Antibody Fv variants against ribosomal protein uS9

Target, small ribosomal subunit protein uS9: METIINAVGRRKAAVARVYLFKAVSSTPSILINGRNLDQYFPIKELAAKVTDPINTVETGKNYDVKITVNGGGLKGQAEAIRMGISRALVKANADDRKPLKEKKFLTRDAREVERKKFGKRKARRSTQFSKR

Starting Fv: VH: QVQLVQSGAEVKKPGASVKVSCKASGYIASNDAINWVRQAPGQGLEWMGDILFGYGITQYDKKFQGRVTMTRDTSISTAYMELSRLRSDDTAVYYCARIHYGLSPFFSMDVWGQGTTVTVSS VL: DIQMTQSPSFLSASVGDRVTITCRASQGIYEAVAWYQQKPEKAPKRLIYAADTLESGVPSRFSGSGSGTEFTLTISSLQPEDFATYYCQQLFTAPYTFGQGTKLEIK

Co-folded model of the target and the binder:
Amino acid sequence: METIINAVGRRKAAVARVYLFKAVSSTPSILINGRNLDQYFPIKELAAKVTDPINTVETGKNYDVKITVNGGGLKGQAEAIRMGISRALVKANADDRKPLKEKKFLTRDAREVERKKFGKRKARRSTQFSKR
Amino acid sequence: QVQLVQSGAEVKKPGASVKVSCKASGYIASNDAINWVRQAPGQGLEWMGDILFGYGITQYDKKFQGRVTMTRDTSISTAYMELSRLRSDDTAVYYCARIHYGLSPFFSMDVWGQGTTVTVSS
Amino acid sequence: DIQMTQSPSFLSASVGDRVTITCRASQGIYEAVAWYQQKPEKAPKRLIYAADTLESGVPSRFSGSGSGTEFTLTISSLQPEDFATYYCQQLFTAPYTFGQGTKLEIK
Repeated sequence: METIINAVGRRKAAVARVYLFKAVSSTPSILINGRNLDQYFPIKELAAKVTDPINTVETGKNYDVKITVNGGGLKGQAEAIRMGISRALVKANADDRKPLKEKKFLTRDAREVERKKFGKRKARRSTQFSKR
Repeated sequence: QVQLVQSGAEVKKPGASVKVSCKASGYIASNDAINWVRQAPGQGLEWMGDILFGYGITQYDKKFQGRVTMTRDTSISTAYMELSRLRSDDTAVYYCARIHYGLSPFFSMDVWGQGTTVTVSS
Repeated sequence: DIQMTQSPSFLSASVGDRVTITCRASQGIYEAVAWYQQKPEKAPKRLIYAADTLESGVPSRFSGSGSGTEFTLTISSLQPEDFATYYCQQLFTAPYTFGQGTKLEIK
């Protein structure tokens, strides 16, 4: 069997496990919990989140993609899958990191990262709360 | 451990419908799929379709498209398969079976119900 | 649709024999194959999944192999309780088709 490249993507409660296989045809497949993309995400906005990282890099066409995903709502799952696919593509070819990073596909939520930085400073100051 | 318990045997006339239930005892994840497989007397296994338990997303074999409806009620951990416009060649044992999407890209049916015999005769 | 051609359809063997059952897929399916044992009037029981992974509690005399289009179930030393019907199934893409079955009978 060909080498399987895998990665995990996360968004809120959603966890996506992505497996890349060397494509067997010129039209690579995407399967999510055993279903075709359009069957799993009939809403095109969500389906596009899955294909975005694949279309961002030249190497994306080289793989059949199988995904197992659980938890969260469908929007969170689509975003977890996007992250998981992006991380798997980088594992397969390190040169894909830059275009995927520029699209913010390798991180869970840039806004949450910024909040944690400010929250940590505020948490440190809260120890001065009561001298009554 | 999960067990799947199906509703009892049914006898139907041609043209009628049948609705078979499959109740899970134990945990069923929202991404687990309940599959329906039938077996006519003396014949092999035939996959009919499945449903993602928590999301209600279905897929059906073309052979049954238009005659089969798979549903579920998450509050009682139960899946249903309804087959309409029954014919005598729909006489079979109907099984439900779970697929759990875990750590492997290669899933399969790990838990099976005991089967429900449906007899269609005039 | 992916067809699974299982052979032989019938197999007569004695206790202690080594038995081999094969399945061929009509296209490449990686390791997306499971094997099931079914005894009369009982539900199928999973033996092997992912082509070669043995189910917990299944005796080690059962083994699976194969990738792509050709898959094999082997029983290394047949026991009396192994007389049953065996099915392969592809789980690469729906519809998840089964082989026609192999009935294993006592010689």

The site spread across target strands bearing R17, Y19, F21, D64, K66 and T68, the N33 to R35 loop, and helical Y40. Heavy chain (HC) CDR-H3 lay across the strands, CDR-H2 met R35 and Y40, and light chain (LC) CDR-L1 reached F21 and D64. Binder residues carry HC or LC throughout; unlabeled residues are the target's. Numbering is sequential along each chain. All complexes were modeled, and all binding outcomes were predicted from them rather than measured.

Round 1 changed HC Y to L at position 101 and LC Y to V at position 30, and was disfavored by the calculation. HC Y101 in CDR-H3 had hydrogen-bonded to R35 and the N33 backbone and rested against N33 and T68; leucine kept only the N33 packing. LC V30 still touched F21 but lost the tyrosine's hydrogen bonds to D64 and the K22 backbone. Either aliphatic replacement could have been responsible.

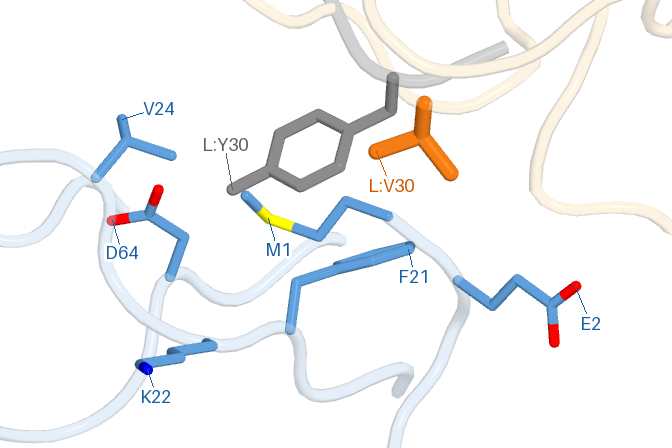
LC Y to V at position 30, with the old side chain gray, the new one orange, and target residues including F21, K22 and D64 blue. Dashes in these pictures mark polar contacts in a single prediction; the text goes by what most predictions agree on, which may be fewer bonds.

Round 2 paired HC Y to E at position 101 with LC E to A at position 31. The pair was expected to reduce affinity. HC E101 formed a salt bridge with R17 and a hydrogen bond to T68, but let go of N33 and R35, and neighboring HC G102 lost its backbone bond to T68. LC position 31 had no stable contact either way, which pointed toward the HC mutation.

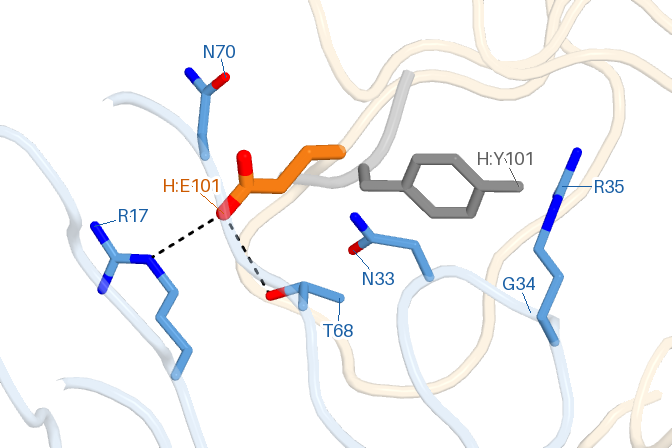
HC Y to E at position 101, among target R17, N33, R35 and T68.

In round 3, HC L to T at position 52 and HC Y to Q at position 101 gave a predicted weaker binder. HC L52 in CDR-H2 had lain against R35 and Y40, whereas the shorter threonine only grazed R35. Glutamine preserved packing on N33 and T68 without the tyrosine's hydrogen bonds, and the HC G102 bond disappeared again. The start remained the best design so far.

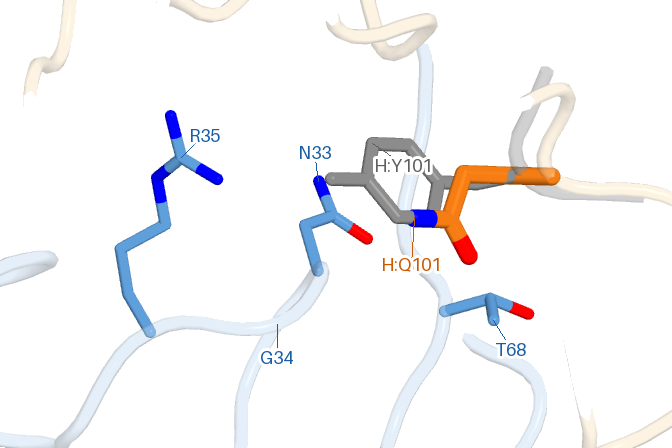
HC Y to Q at position 101, with target N33, G34, R35 and T68.

Round 4 introduced HC Y to N at position 55 and LC Y to R at position 30. The calculation favored them, and both were carried forward. LC R30 retained the F21 packing and the K22 backbone bond while turning the D64 hydrogen bond into a salt bridge. Arginine plausibly suited this spot because its long stem can lie on a ring while its tip meets an acid. In CDR-H2, HC N55 exchanged contacts with G72, L74 and Q77 for a hydrogen bond to Y40. HC Y101 lost its bonds to N33 and R35, suggesting that these were dispensable. Neither mutation could be credited alone.

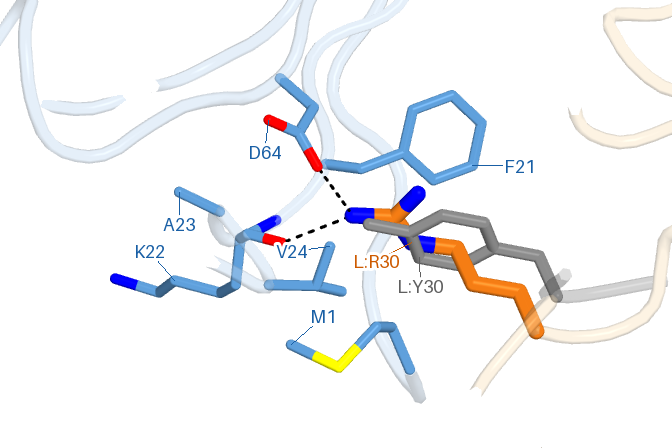
LC Y to R at position 30, beside target F21, K22 and D64.

Round 5 tried HC P to I at position 105 with LC R to K at position 30, a combination expected to reduce affinity greatly. In CDR-H3, isoleucine packed more widely, adding K66 and T68 to Y19 and F21, but the backbone hydrogen bond to K66 was gone. Lysine kept the charge yet held only F21, losing K22 and D64. Proline's rigidity and arginine's forked hydrogen-bonding tip may both have mattered.

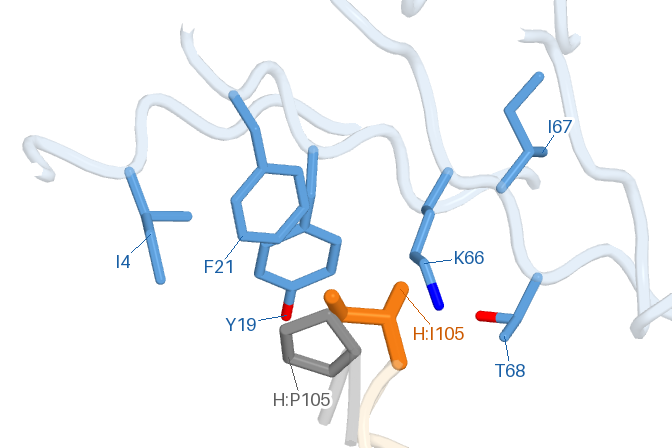
HC P to I at position 105, with target Y19, F21, K66 and T68.

Round 6, HC S to K at position 104 plus LC Y to L at position 96, was disfavored by the calculation. HC position 104 only brushed the target before and after. The clearer loss was in CDR-L3, where leucine had no hydroxyl to replace the bond from LC Y96 to the G34 backbone.

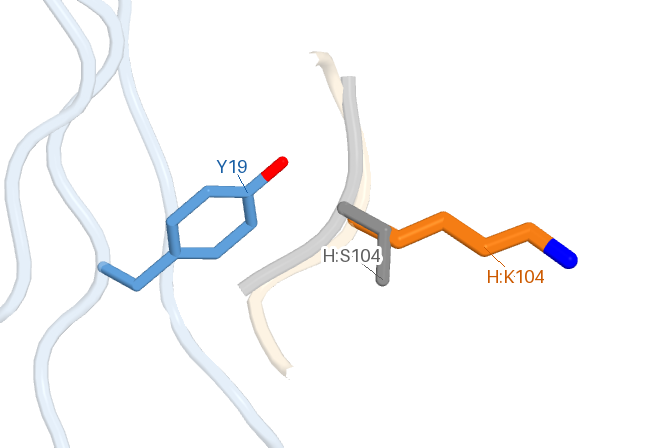
HC S to K at position 104, near target Y19.

Round 7 made HC L to W at position 52 and HC I to W at position 57. The variant was expected to be a much weaker binder. HC L52 had fitted against N33, R35 and Y40, while HC I57 touched Y40 and bonded to R35 through its own backbone. Neither tryptophan could be placed reliably, so crowding by the large rings was only a possible explanation.

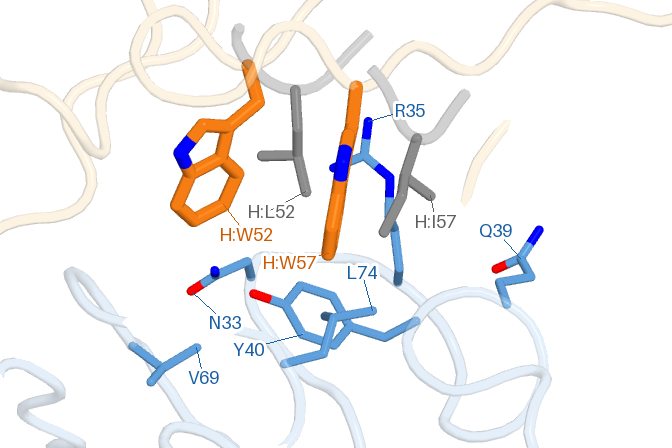
HC L to W at position 52 and I to W at position 57, with target N33, R35 and Y40.

In round 8, HC L to Y at position 103 and HC S to I at position 104 were predicted to reduce affinity. Tyrosine reproduced leucine's R17 packing and backbone bond to Y19, and isoleucine scarcely reached Y19. Apart from HC F106 slipping off I4, the contacts offered little explanation.

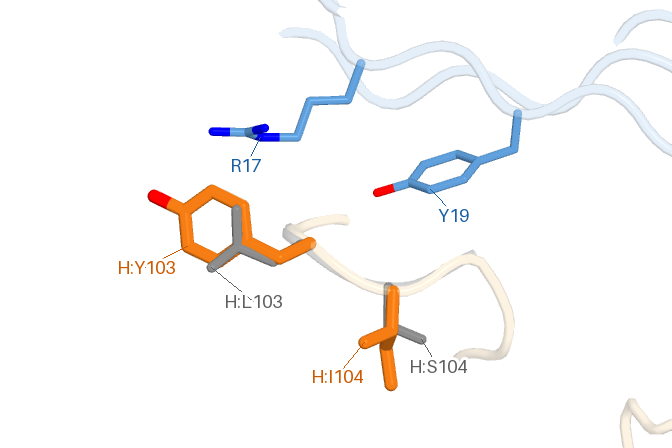
HC L to Y at position 103 and S to I at position 104, beside target R17 and Y19.

Round 9 combined HC L to D at position 103 with HC F to N at position 107. This was expected to enhance affinity and became the best design so far. HC D103 stayed against R17, where a negative charge was probably welcome, although no salt bridge appeared. HC N107 replaced the phenylalanine's T68 packing with a hydrogen bond to K66. The backbone bond to Y19 passed from HC position 103 to HC S104, HC P105 traded F21 for I4, and HC N55 lost its Y40 bond. Polar side chains seemed to suit these basic strands, though the mutations were not tested separately.

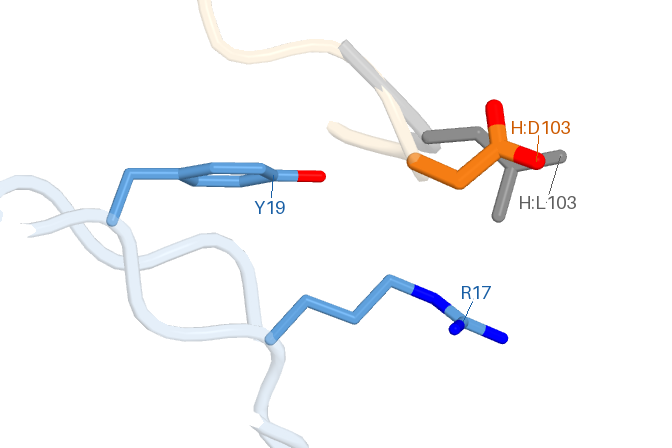
HC L to D at position 103, beside target R17 and Y19.

Round 10 changed HC I to L at position 51 and HC I to F at position 57. Predicted affinity was essentially unchanged, and neither was kept. HC position 51 remained at the fringe of R35. Phenylalanine preserved the R35 backbone-mediated bond and Y40 packing, and reached Q39 without evident benefit.

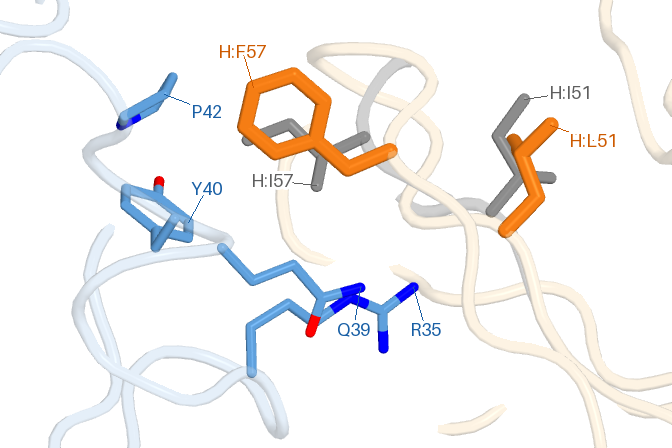
HC I to F at position 57 and I to L at position 51, with target R35, Q39 and Y40.

Round 11 brought HC D to G at position 50 and HC F to M at position 106, which the calculation strongly disfavored. Glycine removed the CDR-H2 salt bridge to R35. Methionine found no lasting contact where the HC F106 ring had covered I4 and F21, and HC P105 also left I4. A charge pair and a hydrophobic patch were lost together, so their shares were unresolved.

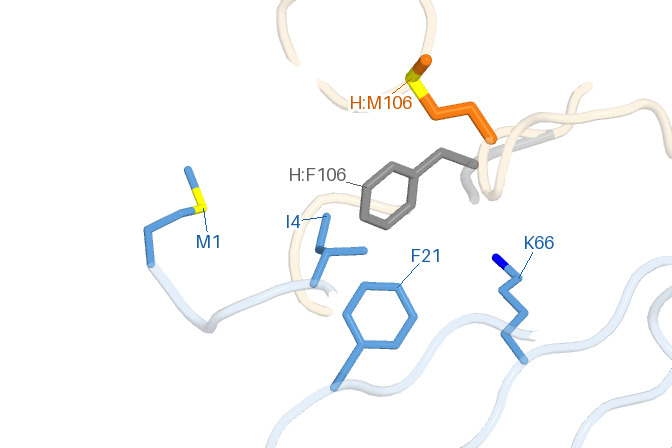
HC F to M at position 106, with target I4, F21 and K66.

With HC Q to E at position 59 and LC R to H at position 30, round 12 was expected to yield a weaker binder. In CDR-H2, HC E59 gained a salt bridge to R35 but gave up a bond to the G34 backbone. LC R30 by then formed salt bridges with both E2 and D64; histidine reduced these to hydrogen bonds and lost the K22 backbone. A shorter, largely neutral side chain probably served this acidic pair less well.

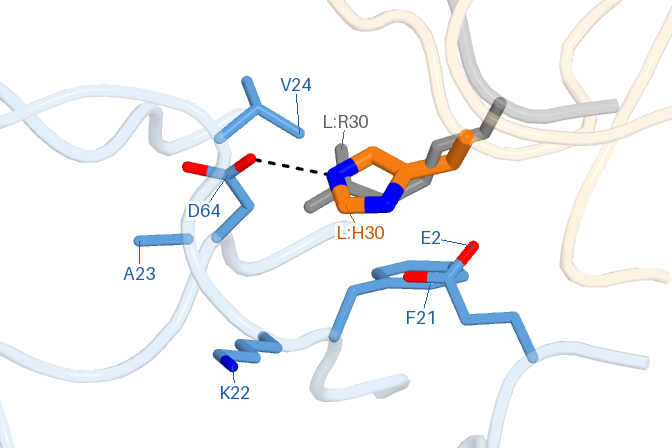
LC R to H at position 30, among target E2, F21, K22 and D64.

Round 13 tested HC N to Q at position 31 and HC Y to L at position 101. The calculation disfavored the pair. In CDR-H1, glutamine touched N70 just as asparagine had. Leucine kept N33 and T68 but not G34, and the backbone bonds from HC G102 to T68 and HC S104 to Y19 were lost. The tyrosine ring may have helped seat the loop.

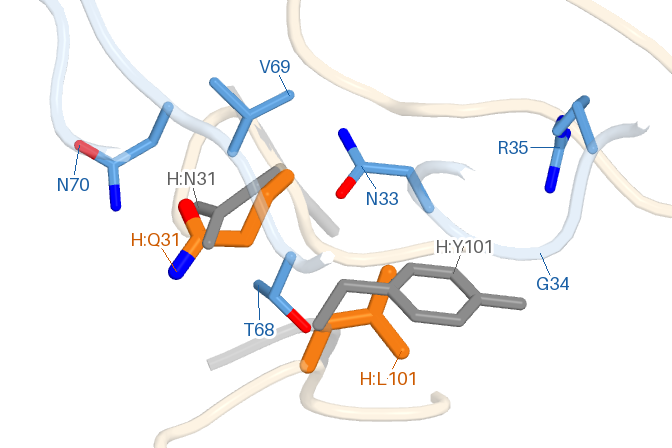
HC Y to L at position 101 and N to Q at position 31, with target N33, G34, T68 and N70.

In round 14, HC I to V at position 57 and HC Y to R at position 101 were expected to reduce affinity. The smaller valine packed against R35 instead of Y40. Arginine bonded to the N33 backbone but put a positive charge close to R35, a likely repulsion. CDR-H3 also lost its R17 packing and its backbone bonds to T68 and Y19.

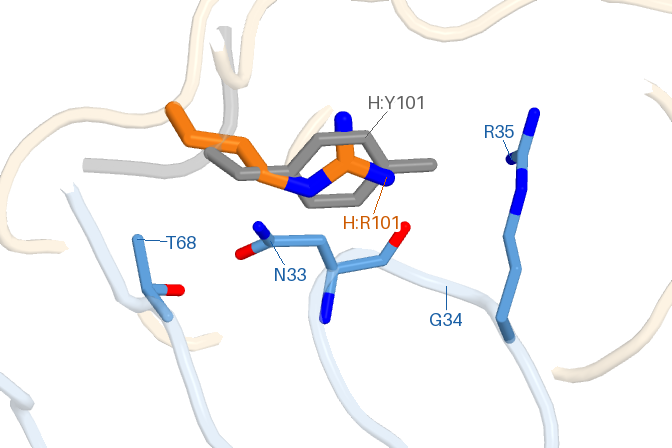
HC Y to R at position 101, with target N33, G34, R35 and T68.

Round 15 made HC S to R at position 104 and LC Y to N at position 96, giving a predicted weaker binder. Arginine added nothing to the existing backbone bond to Y19, and HC P105 lost touch with I4. Asparagine, though polar, was apparently too short to reach G34. As in round 6, the loss of that bond could not be separated from the added positive charge.

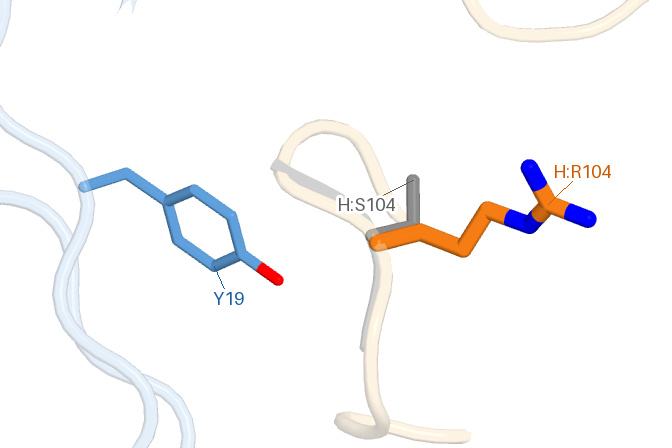
HC S to R at position 104, near target Y19.

The best design overall came from round 9 and was expected to be a much stronger binder than the start. It carried HC Y to N at position 55, HC L to D at position 103, HC F to N at position 107 and LC Y to R at position 30.

Final Fv: VH: QVQLVQSGAEVKKPGASVKVSCKASGYIASNDAINWVRQAPGQGLEWMGDILFGNGITQYDKKFQGRVTMTRDTSISTAYMELSRLRSDDTAVYYCARIHYGDSPFNSMDVWGQGTTVTVSS VL: DIQMTQSPSFLSASVGDRVTITCRASQGIREAVAWYQQKPEKAPKRLIYAADTLESGVPSRFSGSGSGTEFTLTISSLQPEDFATYYCQQLFTAPYTFGQGTKLEIK

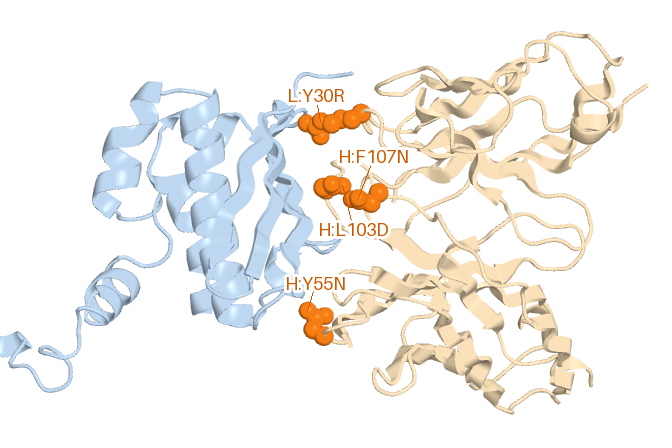
The final complex, with the target pale blue, the binder pale orange, and side chains that differ from the start as orange spheres.

Read with the caution that mutations always came in pairs, the predictions favored arginine at LC position 30, lying on F21 and pairing with E2 and D64. Across the strands they favored acidic HC D103 by R17, polar HC N107 by K66, and the rings of HC P105 and HC F106 over I4, Y19 and F21. Around N33 to R35 and Y40, they favored acidic HC D50, medium-sized hydrophobic residues at HC positions 52 and 57 (with phenylalanine tolerated at 57), and tyrosines at HC position 101 and LC position 96. They disfavored every tested replacement of those tyrosines, paired tryptophans in CDR-H2, larger or basic residues at HC position 104, and lysine or histidine in place of LC R30.